The starting design was a 76-residue helical minibinder directed at a PB1 domain-containing protein from Lamiales. All structures and binding effects described here were computed, and experiments would be needed to confirm them.

Target sequence: MERHNSNLNNGNKVKLLCSYGGKILSRPTDHQLTYVGGDTKILAVDRTVKFSEIAAKLNSLCNRNDSSEISLKYQLPGEDLDALVSLIDDDDVEHMMVEYERMQRISTKPTRLRIFIFDISGPPLRR

Starting design: DRMVRLFGKMIRRMENPELTRAADALIDFIRRGGRLEDFEREFERALDSLNEHEQRILRRRRQFGVDAIEERERNQ

The binder met a largely acidic face of the target through helices 1 and 4. On helix 1, Arg2 paired with target Glu94, Lys9 with target Asp89 and Asp91, and Arg13 with target Asp89 and Asp92. Arg13 also hydrogen-bonded to target Ser86, while Leu6, Met10 and Met14 covered a patch that included target Ala83, Val85 and His95.

On helix 4, Arg56, Arg60 and Arg61 formed salt bridges to the target loop carrying Glu79 and Asp80, with His53 and Ile57 resting against target Asp82. Phe64 and Asp67 engaged target Arg102. Each design below was built on, and compared with, the baseline, meaning the best design up to that point.

## Design 1

M10Y/R61Y was predicted to weaken binding relative to the baseline. Met10 had packed against target Val85 and Glu99, and Arg61 had paired with target Glu79. The variant could not be placed reliably, so its contacts were unknown. A rigid tyrosine may have fitted poorly in the space of a flexible methionine, and Tyr61 lacked the charge for a salt bridge. Neither mutation was kept.

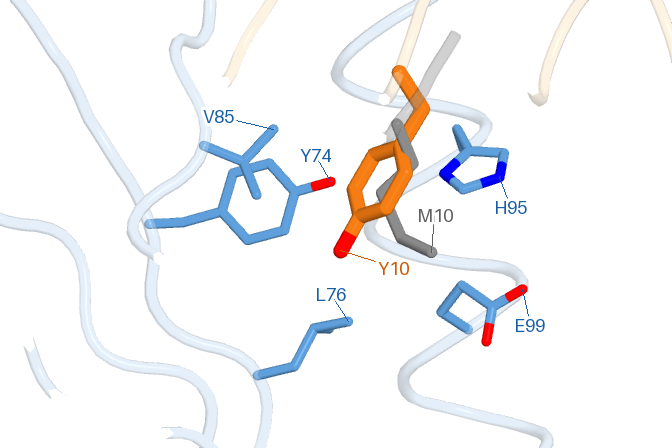
M10Y is shown near target Val85, His95 and Glu99, with the old side chain in gray, the new one in orange and target residues in blue. Throughout, dashed lines are the polar contacts of just the one model drawn; the text counts only contacts that most of the models share.

## Design 2

Versus the baseline, M3W/M10K was predicted to bind less well and was set aside. Met3 had only grazed target Arg102, whereas Met10 lay on target Val85. No dependable binding mode emerged. Placing a charge against valine may have been costly, although the bulk of Trp3 could also have contributed.

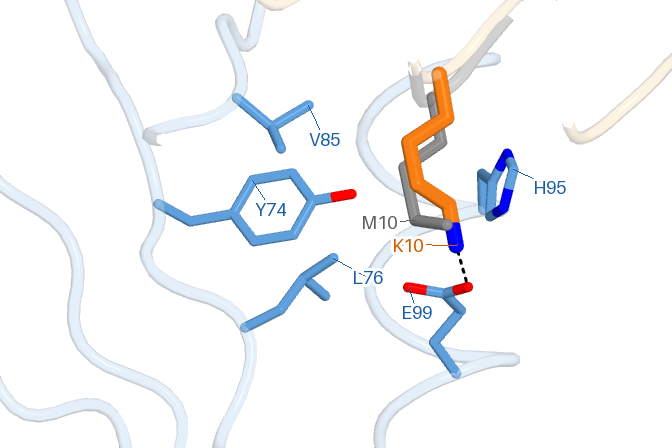
M10K is shown with target Leu76, Val85, His95 and Glu99.

## Design 3

With R60H/D67P, the predicted affinity for the target fell sharply. Arg60 had hydrogen-bonded to the backbone of target Gly78 and paired with target Glu79, while Asp67 had paired with target Arg102. The variant's position was uncertain, and it was dropped. Histidine is shorter than arginine and mostly neutral, and proline both removes a charge and tends to disrupt a helix, so either mutation could have undermined helix 4.

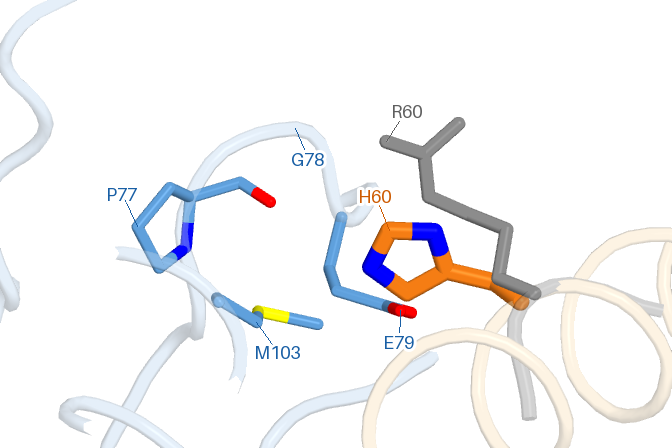
R60H is shown with target Pro77, Gly78 and Glu79, with the variant laid onto the earlier design's pose.

## Design 4

The D48E/H53S mutant was predicted to be affinity-enhancing and became the baseline. His53 had rested against target Asp82, and Ser53 formed a hydrogen bond to it instead. A small hydroxyl group plausibly suited this carboxylate better than a ring did. Position 48 on helix 3 made no persistent target contact in either form, but an indirect contribution could not be excluded.

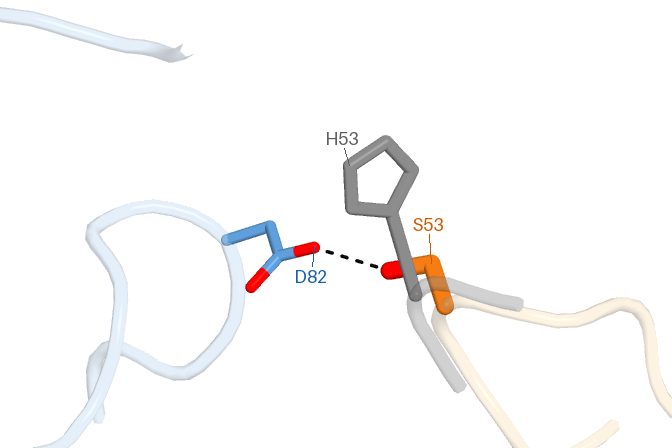
H53S is shown beside target Asp82.

## Design 5

Computed against the baseline, E15R/R61E was strongly negative for binding and was discarded. Glu15, in the loop after helix 1, had paired with target Lys73 and hydrogen-bonded to target Ser86, and Arg61 had paired with target Glu79. No reliable complex was obtained. Each charge reversal would have set like charges together, making repulsion a likely explanation.

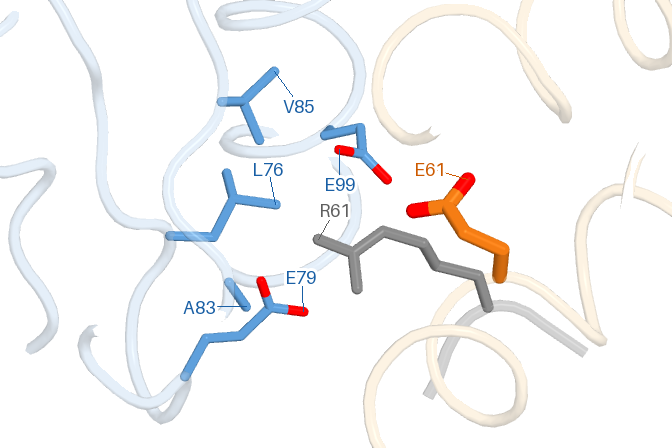
R61E is shown near target Glu79 and Glu99, with the variant superimposed on the earlier design's pose.

## Design 6

K9F/R60K lowered predicted binding relative to the baseline and was not retained. Phe9 packed against target Asp92 and His95 but gave up the salt bridges of Lys9 to target Asp89 and Asp91. Arg60, which in this baseline paired with target Asp80, gave way to a lysine that bonded to target Glu79 and the Gly78 backbone. Asp67 also lost its pairing with target Arg102. Aromatic packing appeared to be a poor substitute for charge at position 9, though that mutation was not tested alone.

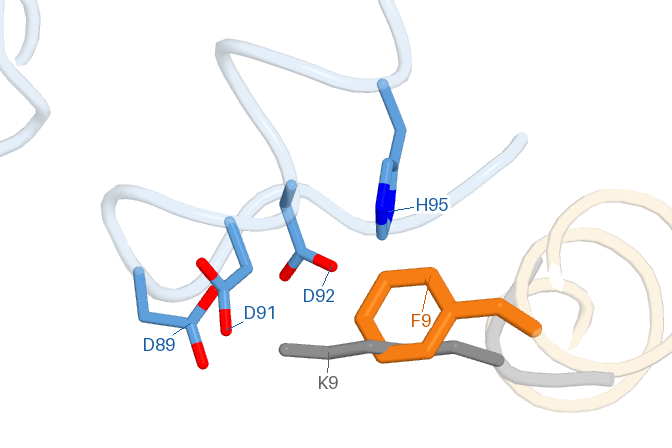
K9F is shown among target Asp89, Asp91, Asp92 and His95.

## Design 7

Versus the baseline, I27V was predicted to bind about equally well and was not adopted. Neither isoleucine nor valine at this helix 2 position made lasting contact with the target. Arg13 stopped packing against target Val85, at no evident cost.

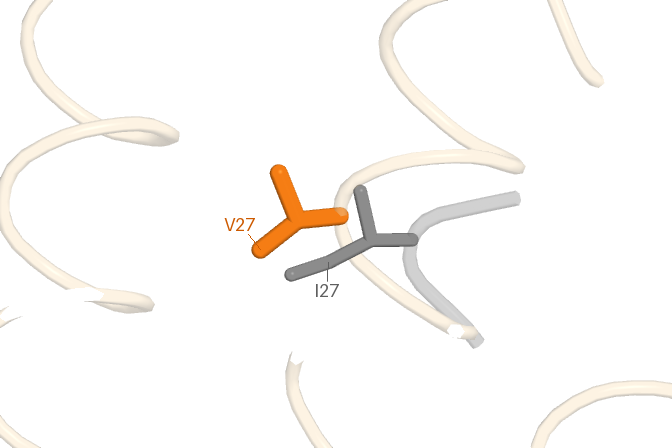
I27V is shown, with no target residue close enough to be drawn.

## Design 8

With I27V/E40D/Q63G, the predicted affinity rose, and all three mutations entered the baseline. Positions 27 and 40 had no stable target contacts, and Gly63 lost the faint contact of Gln63 with target Arg102. Elsewhere, Arg5 gained a salt bridge to target Asp91 and Arg60 a hydrogen bond to the target Pro77 backbone, while Arg13 again left target Val85. The binder may have settled slightly differently. I27V alone had been neutral, but the gain could not be assigned to any single mutation.

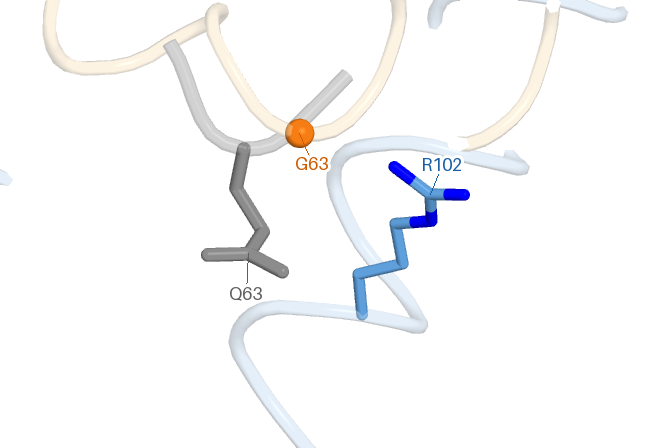
Q63G is shown next to target Arg102.

## Design 9

The E54Q/G63Q mutant was predicted to be roughly affinity-neutral, leaving the baseline unchanged. Gln54 lost the packing and salt bridge that Glu54 had made with target Arg127, and the restored Gln63 just brushed target Arg102. Unless the effects cancelled, neither that salt bridge nor glycine at position 63 was essential.

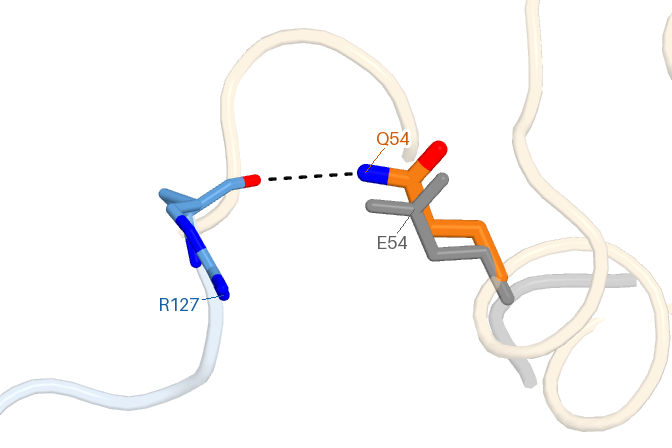
E54Q is shown with target Arg127.

## Design 10

Computed against the baseline, K9L/R13H/E54D was markedly unfavorable for binding and was rejected. Lys9 and Arg13 had together engaged target Asp89, Asp91 and Asp92, and Glu54 had reached target Arg127. The variant had no well-defined placement. Loss of positive charge facing the aspartate cluster was a likely cause, although the shorter Asp54 may have played a part.

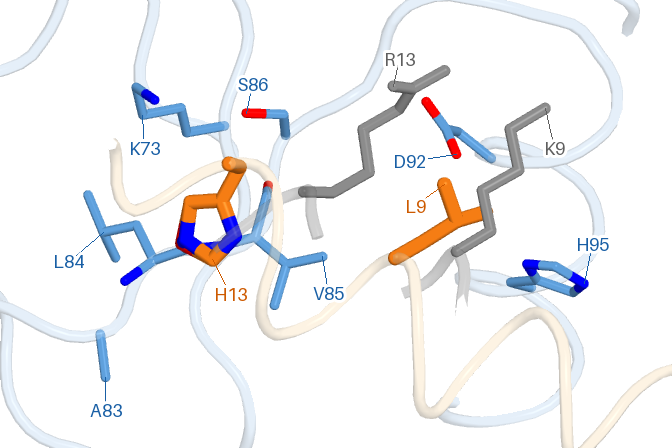
R13H and K9L are shown with target residues including Val85, Ser86, Asp92 and His95.

## Design 11

R60W/R61W was predicted to bind more weakly than the baseline and was not carried forward. Arg60 had bonded to target Glu79 and the Pro77 backbone, and Arg61 had paired with target Glu79 and Glu99. Trp60 packed against target Arg102 instead, and Trp61 found no consistent partner. Met3 gained packing on target Val98, as did Met10 and Arg13 on target Val85, but Arg5 lost its salt bridge to target Asp91. The added packing apparently did not make up for the lost charge pairing.

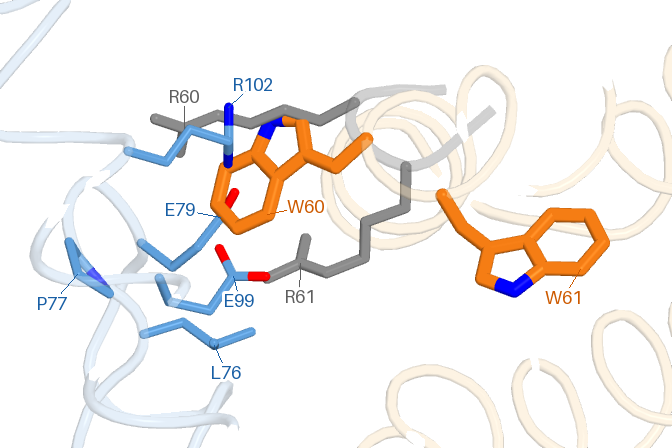
R60W and R61W are shown near target Pro77, Glu79, Glu99 and Arg102, with the old binder laid onto the new pose.

## Design 12

Versus the baseline, R13H/R61Y was predicted to bind far less well and was dropped. Arg13 had packed against target Ile88, hydrogen-bonded to target Ser86 and paired with target Asp89 and Asp92, while Arg61 had bridged target Glu79 and Glu99. The modelled arrangement was too uncertain to interpret. Removing an arginine from each contact helix probably loosened both sides of the interface.

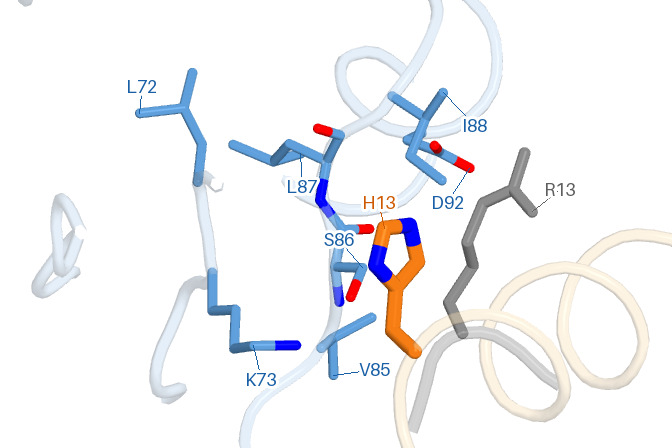
R13H is shown with target Ser86, Ile88 and Asp92, with the variant overlaid on the earlier design's pose.

## Design 13

With R13S/S49N/E54D, the predicted affinity dropped steeply, and the baseline stood. Ser49 had been only marginally in contact with target Arg127, the partner of Glu54. No credible pose was found. Serine has neither the reach nor the charge of Arg13, so the result was consistent with the histidine variants, although position 13 was never changed alone.

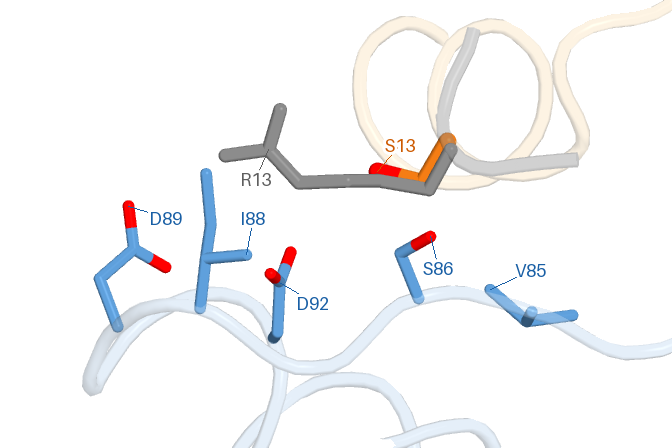
R13S is shown with target Ser86, Ile88, Asp89 and Asp92.

## Design 14

The G65L mutant was predicted to be affinity-enhancing and became the baseline. Position 65 had no sustained target contact before or after. Arg2 gained a salt bridge to target Asp91, Leu6 gained packing on that residue, and Met10 moved from target Glu99 to Val85. Glu15 lost its bonds to target Lys73 and Ser86. Leucine favors helices far more than glycine does, so it may have steadied helix 4 and acted indirectly.

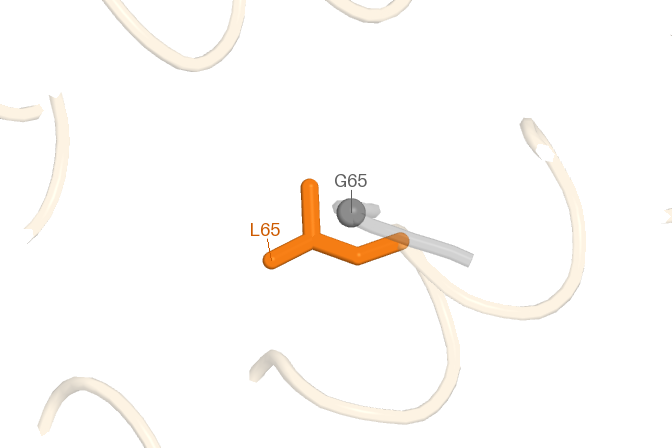
G65L is shown, with no target residue near enough to appear.

## Design 15

Computed against the baseline, E15W/E73R was positive for binding, and both mutations were adopted. Glu15 had by then retained only a slight contact with target Ser86. Trp15 hydrogen-bonded to that serine and packed against target Ile88, plausibly because an indole offers both a donor and a broad nonpolar face. Met14 gained packing on target Ala83, while Arg13 lost it on target Val85. Binder position 73 made no regular contact, but its new positive charge may have helped near an acidic target.

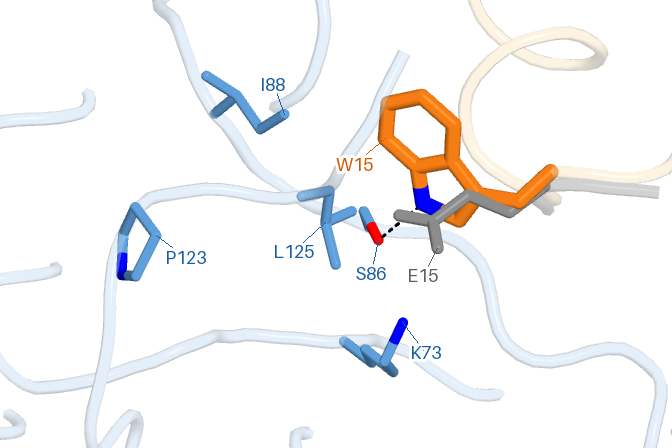
E15W is shown with target Lys73, Ser86, Ile88 and Leu125.

## Design 16

K9A/I57L greatly reduced predicted binding relative to the baseline and was discarded. Ala9 retained none of the lasting contacts that Lys9 had made with target Asp89 and Asp91. Leu57 kept the packing of Ile57 on target Ala83 and extended it to target Glu79. Trp15 also came away from target Ile88, and Phe64 from target His95. The missing lysine was the likelier cause, but Leu57 could have shifted the fit.

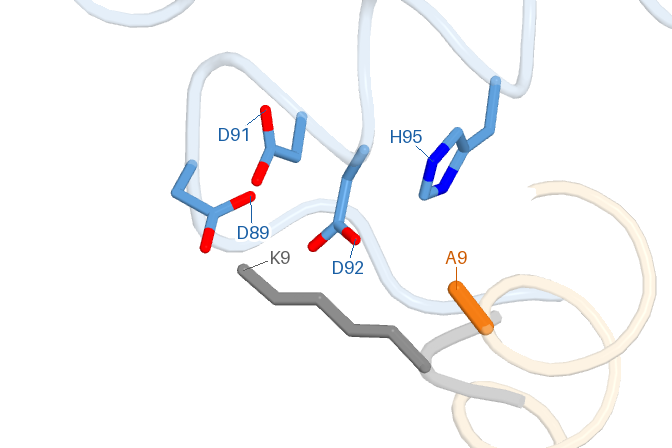
K9A is shown with target Asp89, Asp91, Asp92 and His95.

## Design 17

Versus the baseline, W15K/R60K was predicted to bind much more weakly and was not kept. Lys15 lost the contacts of Trp15 with target Ser86 and Ile88. Lys60 kept the hydrogen bond to the target Pro77 backbone and packed against target Leu76, Glu79 and Met103, but lacked the arginine's salt bridge to Glu79.

Phe64 gained packing on target Glu99, whereas Arg61 lost its salt bridge there. Arg13 lost its backbone-to-backbone bond with target Ser86, and Met14 left target Val85. Positive charge alone therefore seemed insufficient at these positions.

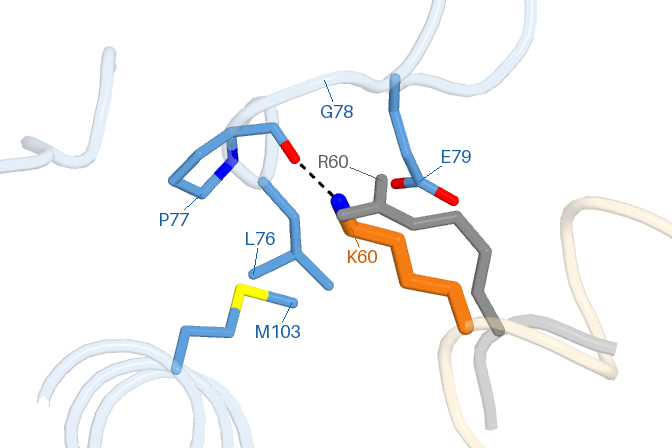
R60K is shown with target Leu76, Pro77, Glu79 and Met103.

## Design 18

With K9L/F64L, the predicted affinity fell substantially, and the baseline was retained. Leu9 packed against target His95 in place of the salt bridges to target Asp89 and Asp91. Phe64 had lain against target His95 and Arg102, but Leu64 hardly reached Arg102. Arg13 regained packing on target Val85, while Leu6 lost target Asp91 and Glu94, and Arg60 lost its bond to target Pro77. Both the missing charge and the missing aromatic face may have contributed.

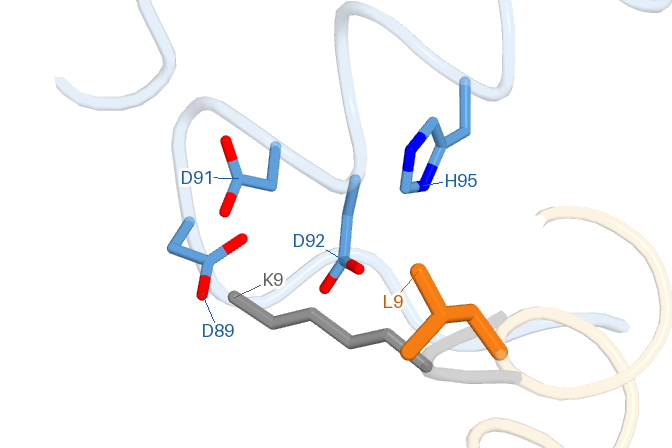
K9L is shown beside target Asp89, Asp91, Asp92 and His95.

## Final design and target preferences

Design 15 was the best overall, carrying E15W/I27V/E40D/D48E/H53S/Q63G/G65L/E73R. It was predicted to bind far better than the starting design, with a confidently modelled interface.

Final design: DRMVRLFGKMIRRMWNPELTRAADALVDFIRRGGRLEDFDREFERALESLNESEQRILRRRRGFLVDAIEERRRNQ

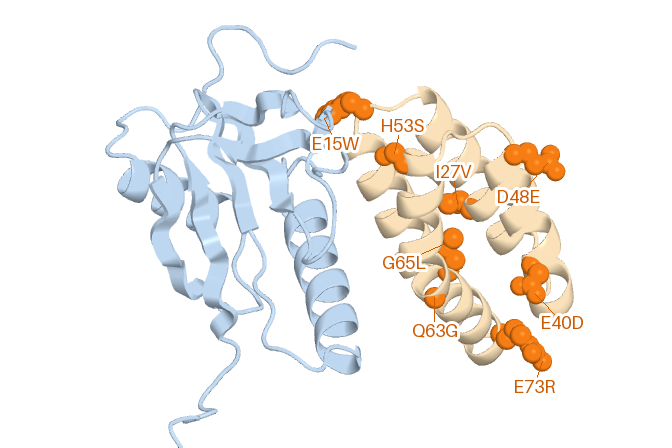
The whole final complex is shown with the target in pale blue, the binder in pale orange and side chains that differ from the start as orange spheres.

The predictions favored long, positively charged binder side chains facing the target's acidic clusters. Lys9 and Arg13, flanked by Arg2 and Arg5, met target Asp89, Asp91, Asp92 and Glu94. Arg56, Arg60 and Arg61 met target Glu79, Asp80 and Glu99. Every design that replaced residue 9, 13, 60 or 61 had weaker predicted binding, even with lysine at 60, although each also carried another mutation.

Between these clusters, the models favored nonpolar Leu6, Met10, Met14 and Ile57 over the patch containing target Ala83, Val85 and His95. They also favored tryptophan at 15 against target Ser86 and Ile88, a small hydroxyl at 53 beside target Asp82, and aromatic Phe64 with acidic Asp67 at target Arg102. Away from the interface, leucine was preferred to glycine at 65.

The predictions argued against trading the central salt bridges for hydrophobic bulk, placing an acid at 61, putting lysine or tyrosine at 10, or introducing proline into helix 4.